How can a small helical protein grip a site where greasy and aromatic side chains lie among acidic groups and exposed backbone? It must cover the nonpolar surface without stranding polar atoms that give up their water. The target here is a YchJ-like middle NTF2-like domain-containing protein from Shewanella, and the binder is a 74-residue minibinder. All structures and outcomes below come from prediction, and none has been measured experimentally.

Target sequence: MTTDLPTLCPCGQINHNTAALYNDCCAPYHRADSLPQTPEQLMRSRYSAFVTKQHSYLIQTHHADHLNGLTTALLAENDETQWLSLQIISSKRQENTGEVCFQAWYRDTDDIDAIHECSQFVLENDKWFYTHGEMKEAVYPKRNEACVCNSGKKYKQCCLK

Starting binder: MRLSRAKRLLIRLLEREYKELKRKGKSSEAERVKELIKVVRKESPRVIKAALRYARFQGAESYPEAILEVLKRR

The predicted pose of the binder on its target:
């Protein structure tokens, strides 16, 4: 089922200590009003597209040589993921290539887990594309650290419970 | 019949990967994917859902790798 578009950007971008609005953060990329200028901006916009189910954007920003038959229909089918937050670990750019390491958190029934990946990006014809990535083991918050759901609660009193 | 929606979707994605490998002449890799489909049919729903989430993020070429990686971490 299609969800309503969020007020706050799902990517978690903070500007001057204020959470970014979707309409001022990732929405311009999804509407093709502007292009991501860095690998991190592209990664954030792709995560937001997973949350907002903007599957055409995901196909368009995935390098064609790496799609291997992925389609908007396949992305839409049975997509019930309950995304919680995006945690950017590091981002690097060297001319026309980039790497962004992140954990994308989701809820699975009573548990949380993450896609932990170092994703590779290339700049071609002034557009950044995702190519591929290396999966890594999730690094969970400690019991007394802030929960990844952005509730403002400690992990032990929120998603760990 | 009786396969979960998640399993059916992952099997379809693996079948697409199988066909692509066959088209590229990579027959031994294609047969490994065919065997992996059998594993998917028997695997727990939790593992399958995890693999599917990774596959949607990385694209179809990563589905066998995603399944193997999730299985390694059990």
């Amino acid at each position: 089922m299609t969800t309503d578009l969020p007020t706050l950007c799902p990517c978690g971008q903070i500007n001057h200590n204020t959470a970014a609005l979707y309409n001022d953060c990732c929405a311009p990329y999804h509407r093709a009003d502007s292009l991501p200028q860095t690998p991190e901006q592209l990664m954030r916009s792709r995560y937001s597209a997973f949350v907002t189910k903007q599957h055409s954007y995901l196909i368009q920003t995935h390098h064609a040589d790496h799609l291997n038959g992925l389609t908007t229909a396949l992305l839409a089918e049975n997509d019930e993921t309950q995304w919680l937050s995006l945690q950017i670990i590091s981002s690097k750019r060297q001319e026309n290539t980039g790497e962004v390491c992140f954990q994308a958190w989701y809820r699975d029934t009573d548990d949380i887990d993450a896609i932990h990946e170092c994703s590779q990006f290339v700049l071609e014809n002034d557009k950044w594309f995702y190519t591929h990535g290396e999966m890594k083991e999730a690094v969970y918050p400690k019991r007394n650290e802030a929960c990844v759901c952005n509730s403002g609660k400690k992990y032990k009193q929120c998603c760990l419970k | 019949m009786r396969l979960s929606r998640a399993k059916r979707l992952l099997i379809r994605l693996l079948e697409r990967e199988y066909k692509e490998l066959k088209r590229k002449g990579k027959s031994s890799e294609a047969e490994r994917v065919k065997e992996l489909i059998k594993v998917v049919r028997k695997e727990s729903p939790r593992v399958i859902k995890a693999a599917l989430r990774y596959a949607r993020f990385q694209g179809a070429e990563s589905y066998p790798e995603a399944i193997l990686e999730v299985l390694k971490r059990r």

Each design makes one mutation in the running best and is compared with it.

## Position 56

Problem: What does Arg56Lys do in the binder's third helix?

Solution: It is predicted to boost binding and is carried forward. Arginine touches the target's Leu75 and Asp79 and hydrogen-bonds to the backbone of Glu77 and Asn78. Lysine stays against Leu75 but bonds to the Leu74 and Glu77 backbone, where its compact charged tip may fit better.

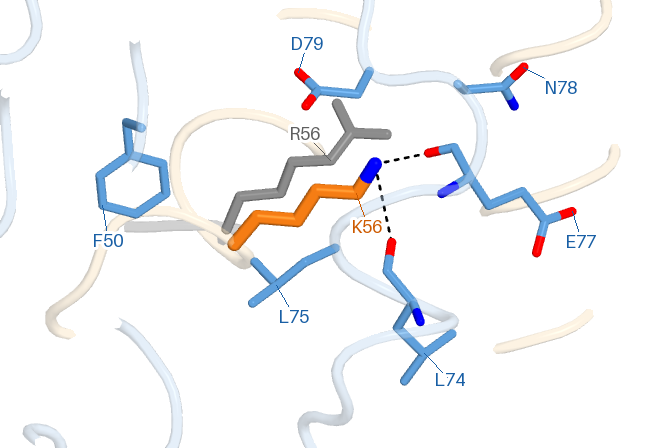
Arg56Lys near target Leu74, Leu75 and Glu77, with the old side chain gray, the new one orange and target residues blue. Dashes in these pictures mark polar contacts in a single prediction; the text follows the consensus of the predictions, so the two can differ.

## Position 70

Problem: Does Val70Arg, in the fourth helix, change anything?

Solution: Predicted binding is about the same, so valine stays. Valine has no steady target contact, whereas arginine forms a salt bridge with the target's Asp113 and touches Met135 and Glu137. Binder Arg46 meanwhile leaves target Asp108, so gains and losses may cancel.

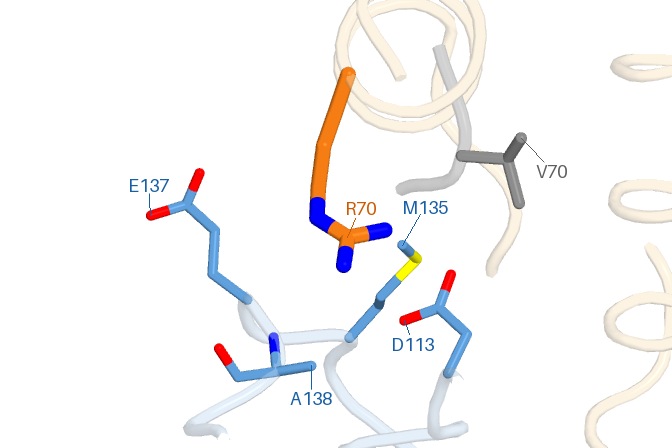
Val70Arg near target Asp113, Met135 and Glu137, with the old binder laid onto the new pose.

## Position 60

Problem: How does Ala60Met fare in the loop after the third helix?

Solution: The predicted effect is negative. Alanine only grazes the target's Asn68. With methionine the complex cannot be placed reliably, so contacts offer no explanation.

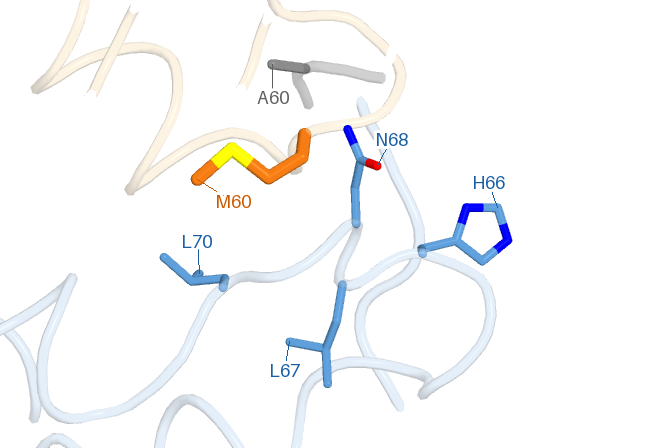
Ala60Met near target His66, Leu67 and Asn68.

## Position 58

Problem: What follows from Gln58Met in the same loop?

Solution: The predicted effect is positive, and this becomes the running best. Glutamine rests against the target's Glu117; methionine also reaches Met135, a plausible nonpolar partner. Binder Ser62 gains a hydrogen bond to the target's Gly133 backbone.

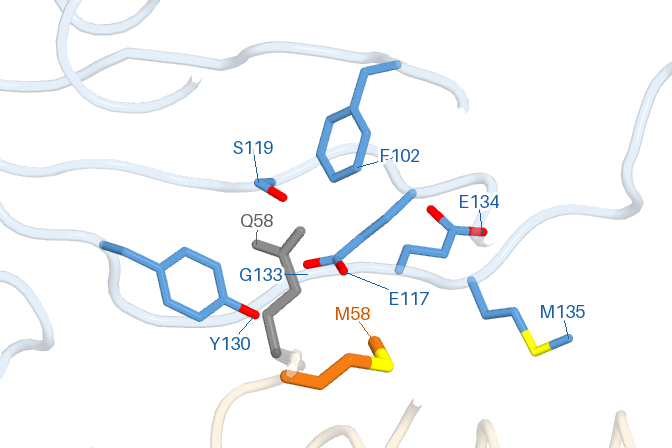
Gln58Met near target Glu117, Gly133 and Met135.

## Position 57

Problem: What happens with Phe57Trp in the third helix?

Solution: It is predicted to diminish binding, so phenylalanine stays. Phenylalanine fills a target pocket of Met43, Phe50, Trp83, Phe102, Ala104 and Ile115. Tryptophan keeps these, reaches Tyr47 and hydrogen-bonds to Glu117. However, binder Arg53 loses target Ile115 and binder Ser62 loses Gly133, suggesting that the larger ring disturbs its surroundings.

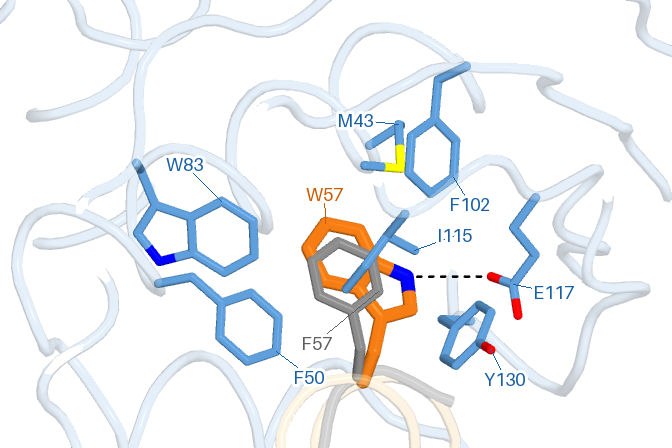
Phe57Trp among target Met43, Phe50, Trp83, Phe102 and Glu117.

## Position 58 again

Problem: What comes of Met58Gly, which removes this loop side chain?

Solution: A boost in binding is predicted, and glycine is kept. Methionine's contacts with target Glu117 and Met135 give way to a backbone hydrogen bond to Tyr130, while binder Gly59 pairs with the target's Gly133 backbone. Glycine probably lets the loop lie closer.

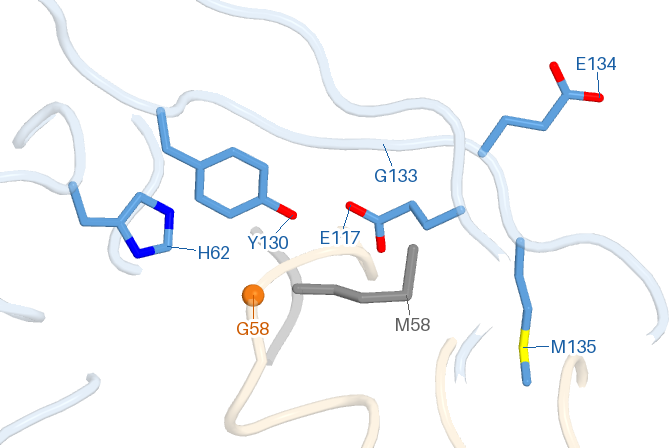
Met58Gly near target Glu117, Tyr130 and Gly133.

## Position 54

Problem: How does Tyr54Ile affect the third helix's binding?

Solution: The predicted effect is strongly negative. Both residues touch the target's Met135, but isoleucine lacks the hydroxyl to bond with its backbone. Binder Gly59 also loses its bonds to target Tyr130 and Gly133, so tyrosine may help position the loop.

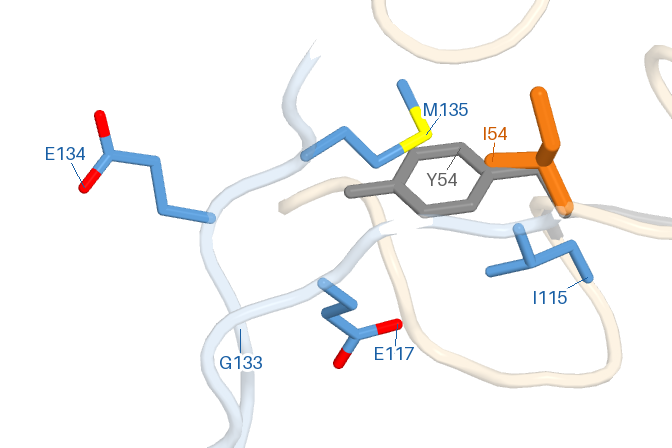
Tyr54Ile near target Ile115, Glu117 and Met135.

## Position 13

Problem: Does Leu13Val matter in the first helix?

Solution: The predicted effect is neutral, and leucine stays. Leucine leans on the target's Leu74, which the shorter valine hardly reaches. That contact apparently contributes little.

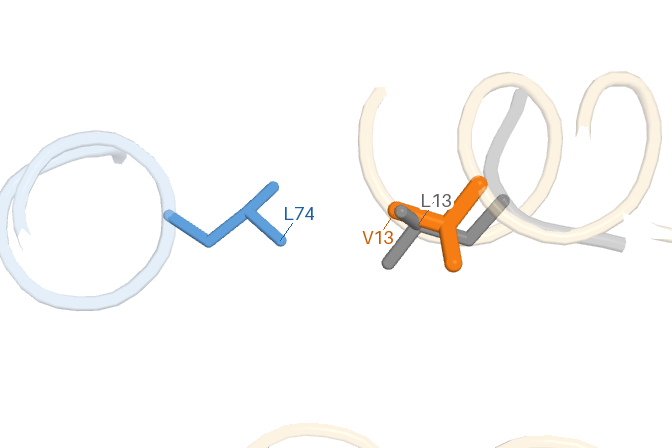
Leu13Val beside target Leu74.

## Position 59

Problem: What does Gly59Met do to the loop?

Solution: It is predicted to diminish binding sharply. Methionine touches the target's Ile115 and Glu117 and retains glycine's backbone bond to Tyr130, but the pairing with Gly133 disappears. A side chain here probably holds the backbones apart.

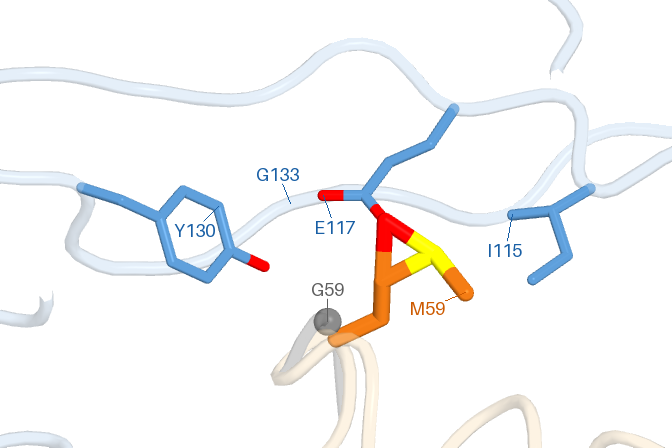
Gly59Met near target Ile115, Glu117, Tyr130 and Gly133.

## Position 49

Problem: What about Lys49Tyr in the third helix?

Solution: The predicted effect is large and negative. Lysine only brushes the target's Glu80, and tyrosine makes no steady contact. Losing positive charge near an acidic loop may matter, but the contacts do not explain so large a drop.

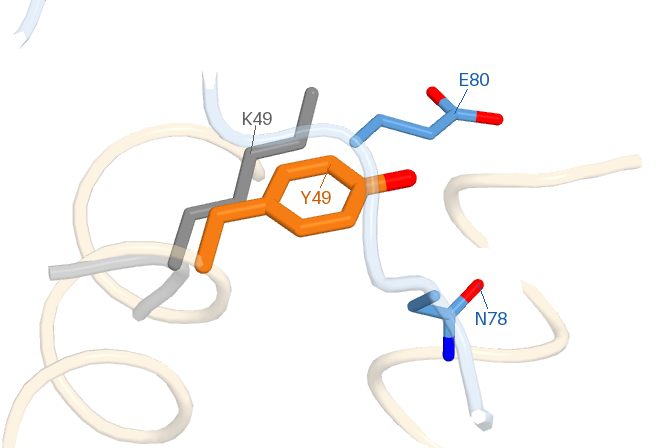
Lys49Tyr near target Asn78 and Glu80.

## Position 73

Problem: How does the charge reversal Arg73Glu fare in the fourth helix?

Solution: Binding is predicted to diminish. Arginine forms a salt bridge with the target's Asp113 and touches Met135. Glutamate loses both and sits close to Glu137, where like charges presumably repel.

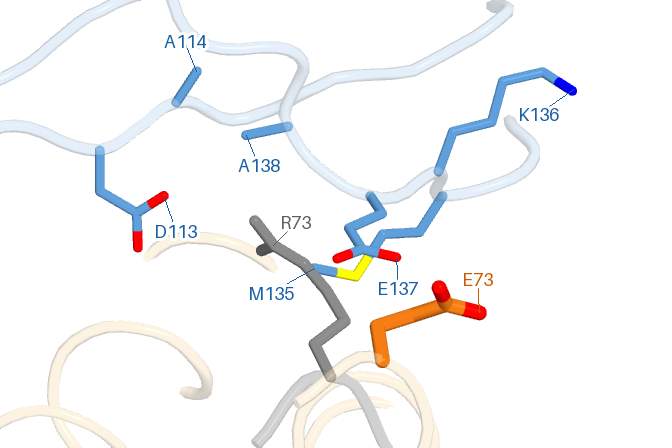
Arg73Glu near target Asp113, Met135 and Glu137.

## Position 61

Problem: What does Glu61Phe bring to the loop?

Solution: Its predicted effect is negative. The backbone bond to the target's Asn68 survives, and the ring meets His132. Binder Gly59 loses its pairing with target Gly133, however, which may outweigh the new contact.

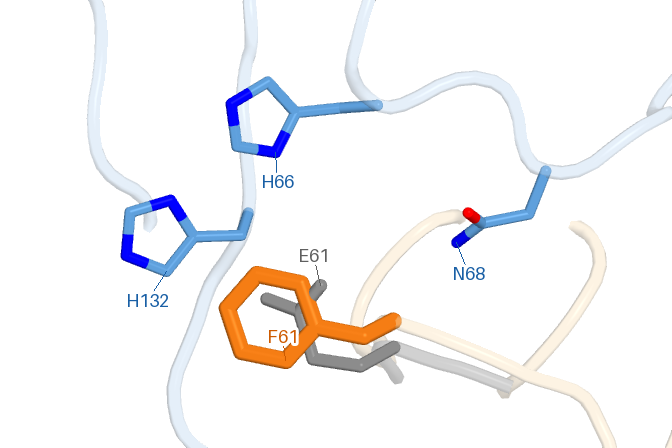
Glu61Phe near target His66, Asn68 and His132.

## Position 57 again

Problem: What does Phe57Trp do now that binder position 58 is glycine?

Solution: It is predicted to boost binding greatly and joins the running best. Tryptophan keeps phenylalanine's pocket contacts and hydrogen-bonds to the target's Glu117, this time without reaching Tyr47. Binder Tyr54 also bonds to Glu117, and binder Tyr63 to the target's Asn68 backbone, although Gly58 releases target Tyr130. Only position 58 differs from the earlier attempt, so removing methionine probably gives the larger ring room to settle.

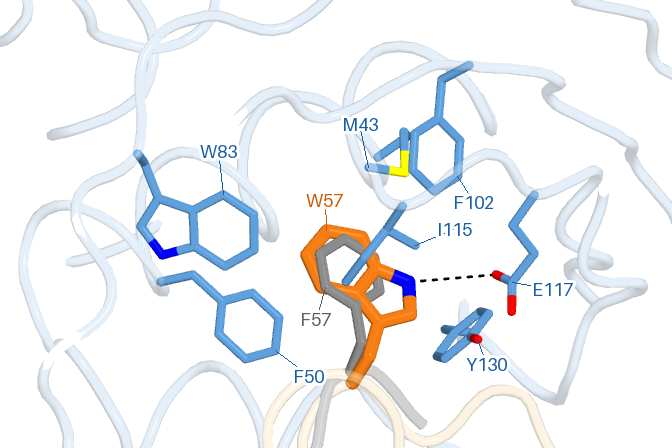
Phe57Trp among target Phe50, Trp83, Ile115, Glu117 and Tyr130.

## Position 53

Problem: What results from Arg53Phe in the third helix?

Solution: A steep fall in binding is predicted. Arginine hydrogen-bonds to the target's Thr81 and lies along Trp83, Tyr106 and Ile115. Phenylalanine merely touches Thr81 and Tyr106, and binder Tyr54 and Trp57 lose their bonds to target Glu117. Arginine's reach and polar tip both seem useful.

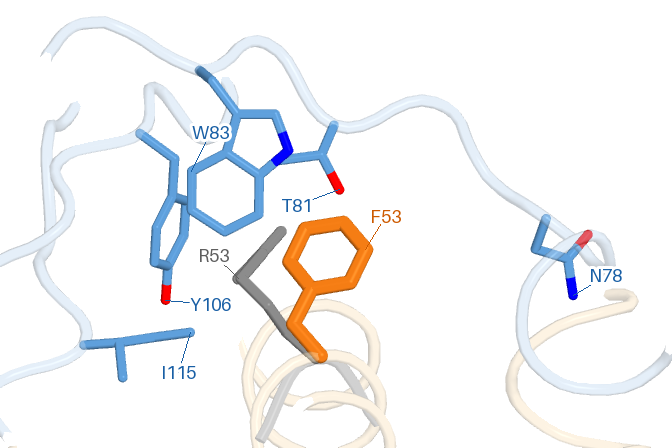
Arg53Phe near target Thr81, Trp83, Tyr106 and Ile115.

## A polar residue at 58

Problem: How does Gly58Asn perform in the loop?

Solution: The predicted effect is strongly negative. Glycine now makes only faint contact, while asparagine hydrogen-bonds to the target's Glu117 and Tyr130. Yet binder Trp57 loses Glu117, and binder Gly59 loses Tyr130 and Gly133. The side chain appears to displace more valuable bonds.

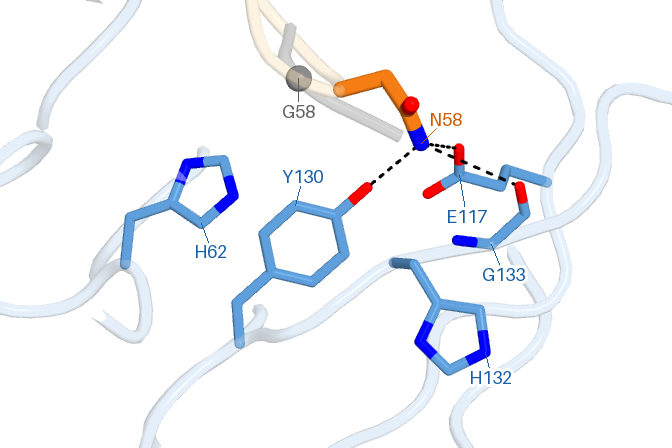
Gly58Asn near target Glu117, Tyr130 and Gly133.

## Position 6

Problem: What does Ala6Ile do in the first helix?

Solution: It is predicted to diminish binding. Isoleucine presses on the target's Asn78, which alanine scarcely reaches, while binder Val70 loses a contact with target Met135. The added bulk may shift the binder, though the contacts leave the cause unclear.

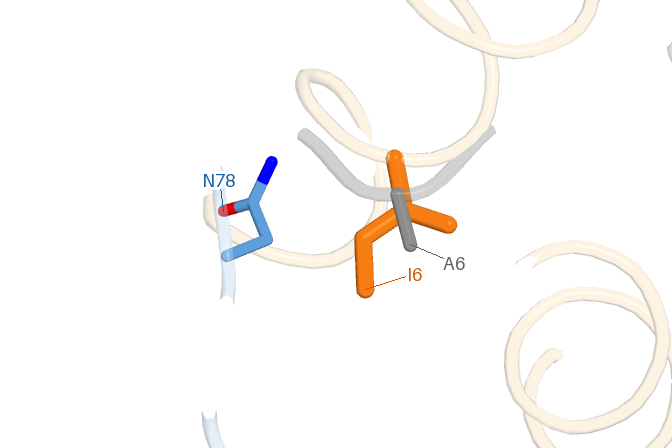
Ala6Ile beside target Asn78.

## A branched residue at 58

Problem: How does Gly58Thr fare in the loop?

Solution: Predicted binding diminishes markedly. Threonine adds a hydrogen bond to the target's Tyr130, but binder Gly59 again loses Tyr130 and Gly133, and binder Tyr63 loses Asn68. As with asparagine, a side chain seems to unseat the loop.

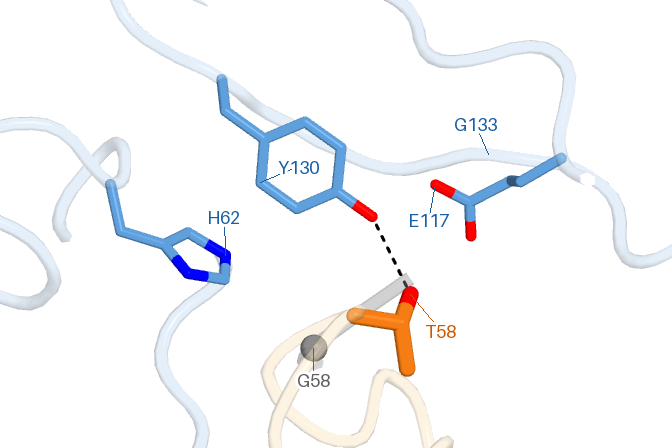
Gly58Thr near target His62, Tyr130 and Gly133.

## What the target wants

The best design overall is Arg56Lys/Phe57Trp/Gln58Gly. It is predicted to bind far better than the start, with a confidently modelled interface.

Final binder: MRLSRAKRLLIRLLEREYKELKRKGKSSEAERVKELIKVVRKESPRVIKAALRYAKWGGAESYPEAILEVLKRR

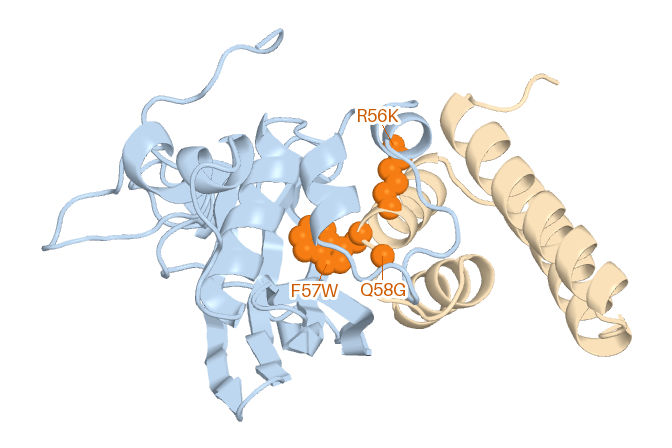
The final complex, with the target pale blue, the binder pale orange and side chains that differ from the start as orange spheres.

The predictions favor an interface carried by the binder's third helix and the following loop. Position 57 needs an aromatic ring for the hydrophobic pocket, with tryptophan preferred when position 58 is glycine. Glycines at 58 and 59 appear to let the binder's backbone meet the target's Tyr130 and Gly133. Around this core, the predictions favor Arg53 reaching target Thr81, Tyr54 combining a ring with a hydroxyl, and Lys56 bonding to exposed backbone. Lys49 and Arg73, both near acidic target residues, are best retained, while positions 13 and 70 tolerate the changes tried.

They disfavor side chains at 58 and 59, extra bulk at 6, 60 and 61, and negative charge at 73. New contacts tend not to pay when they cost the loop its backbone hydrogen bonds.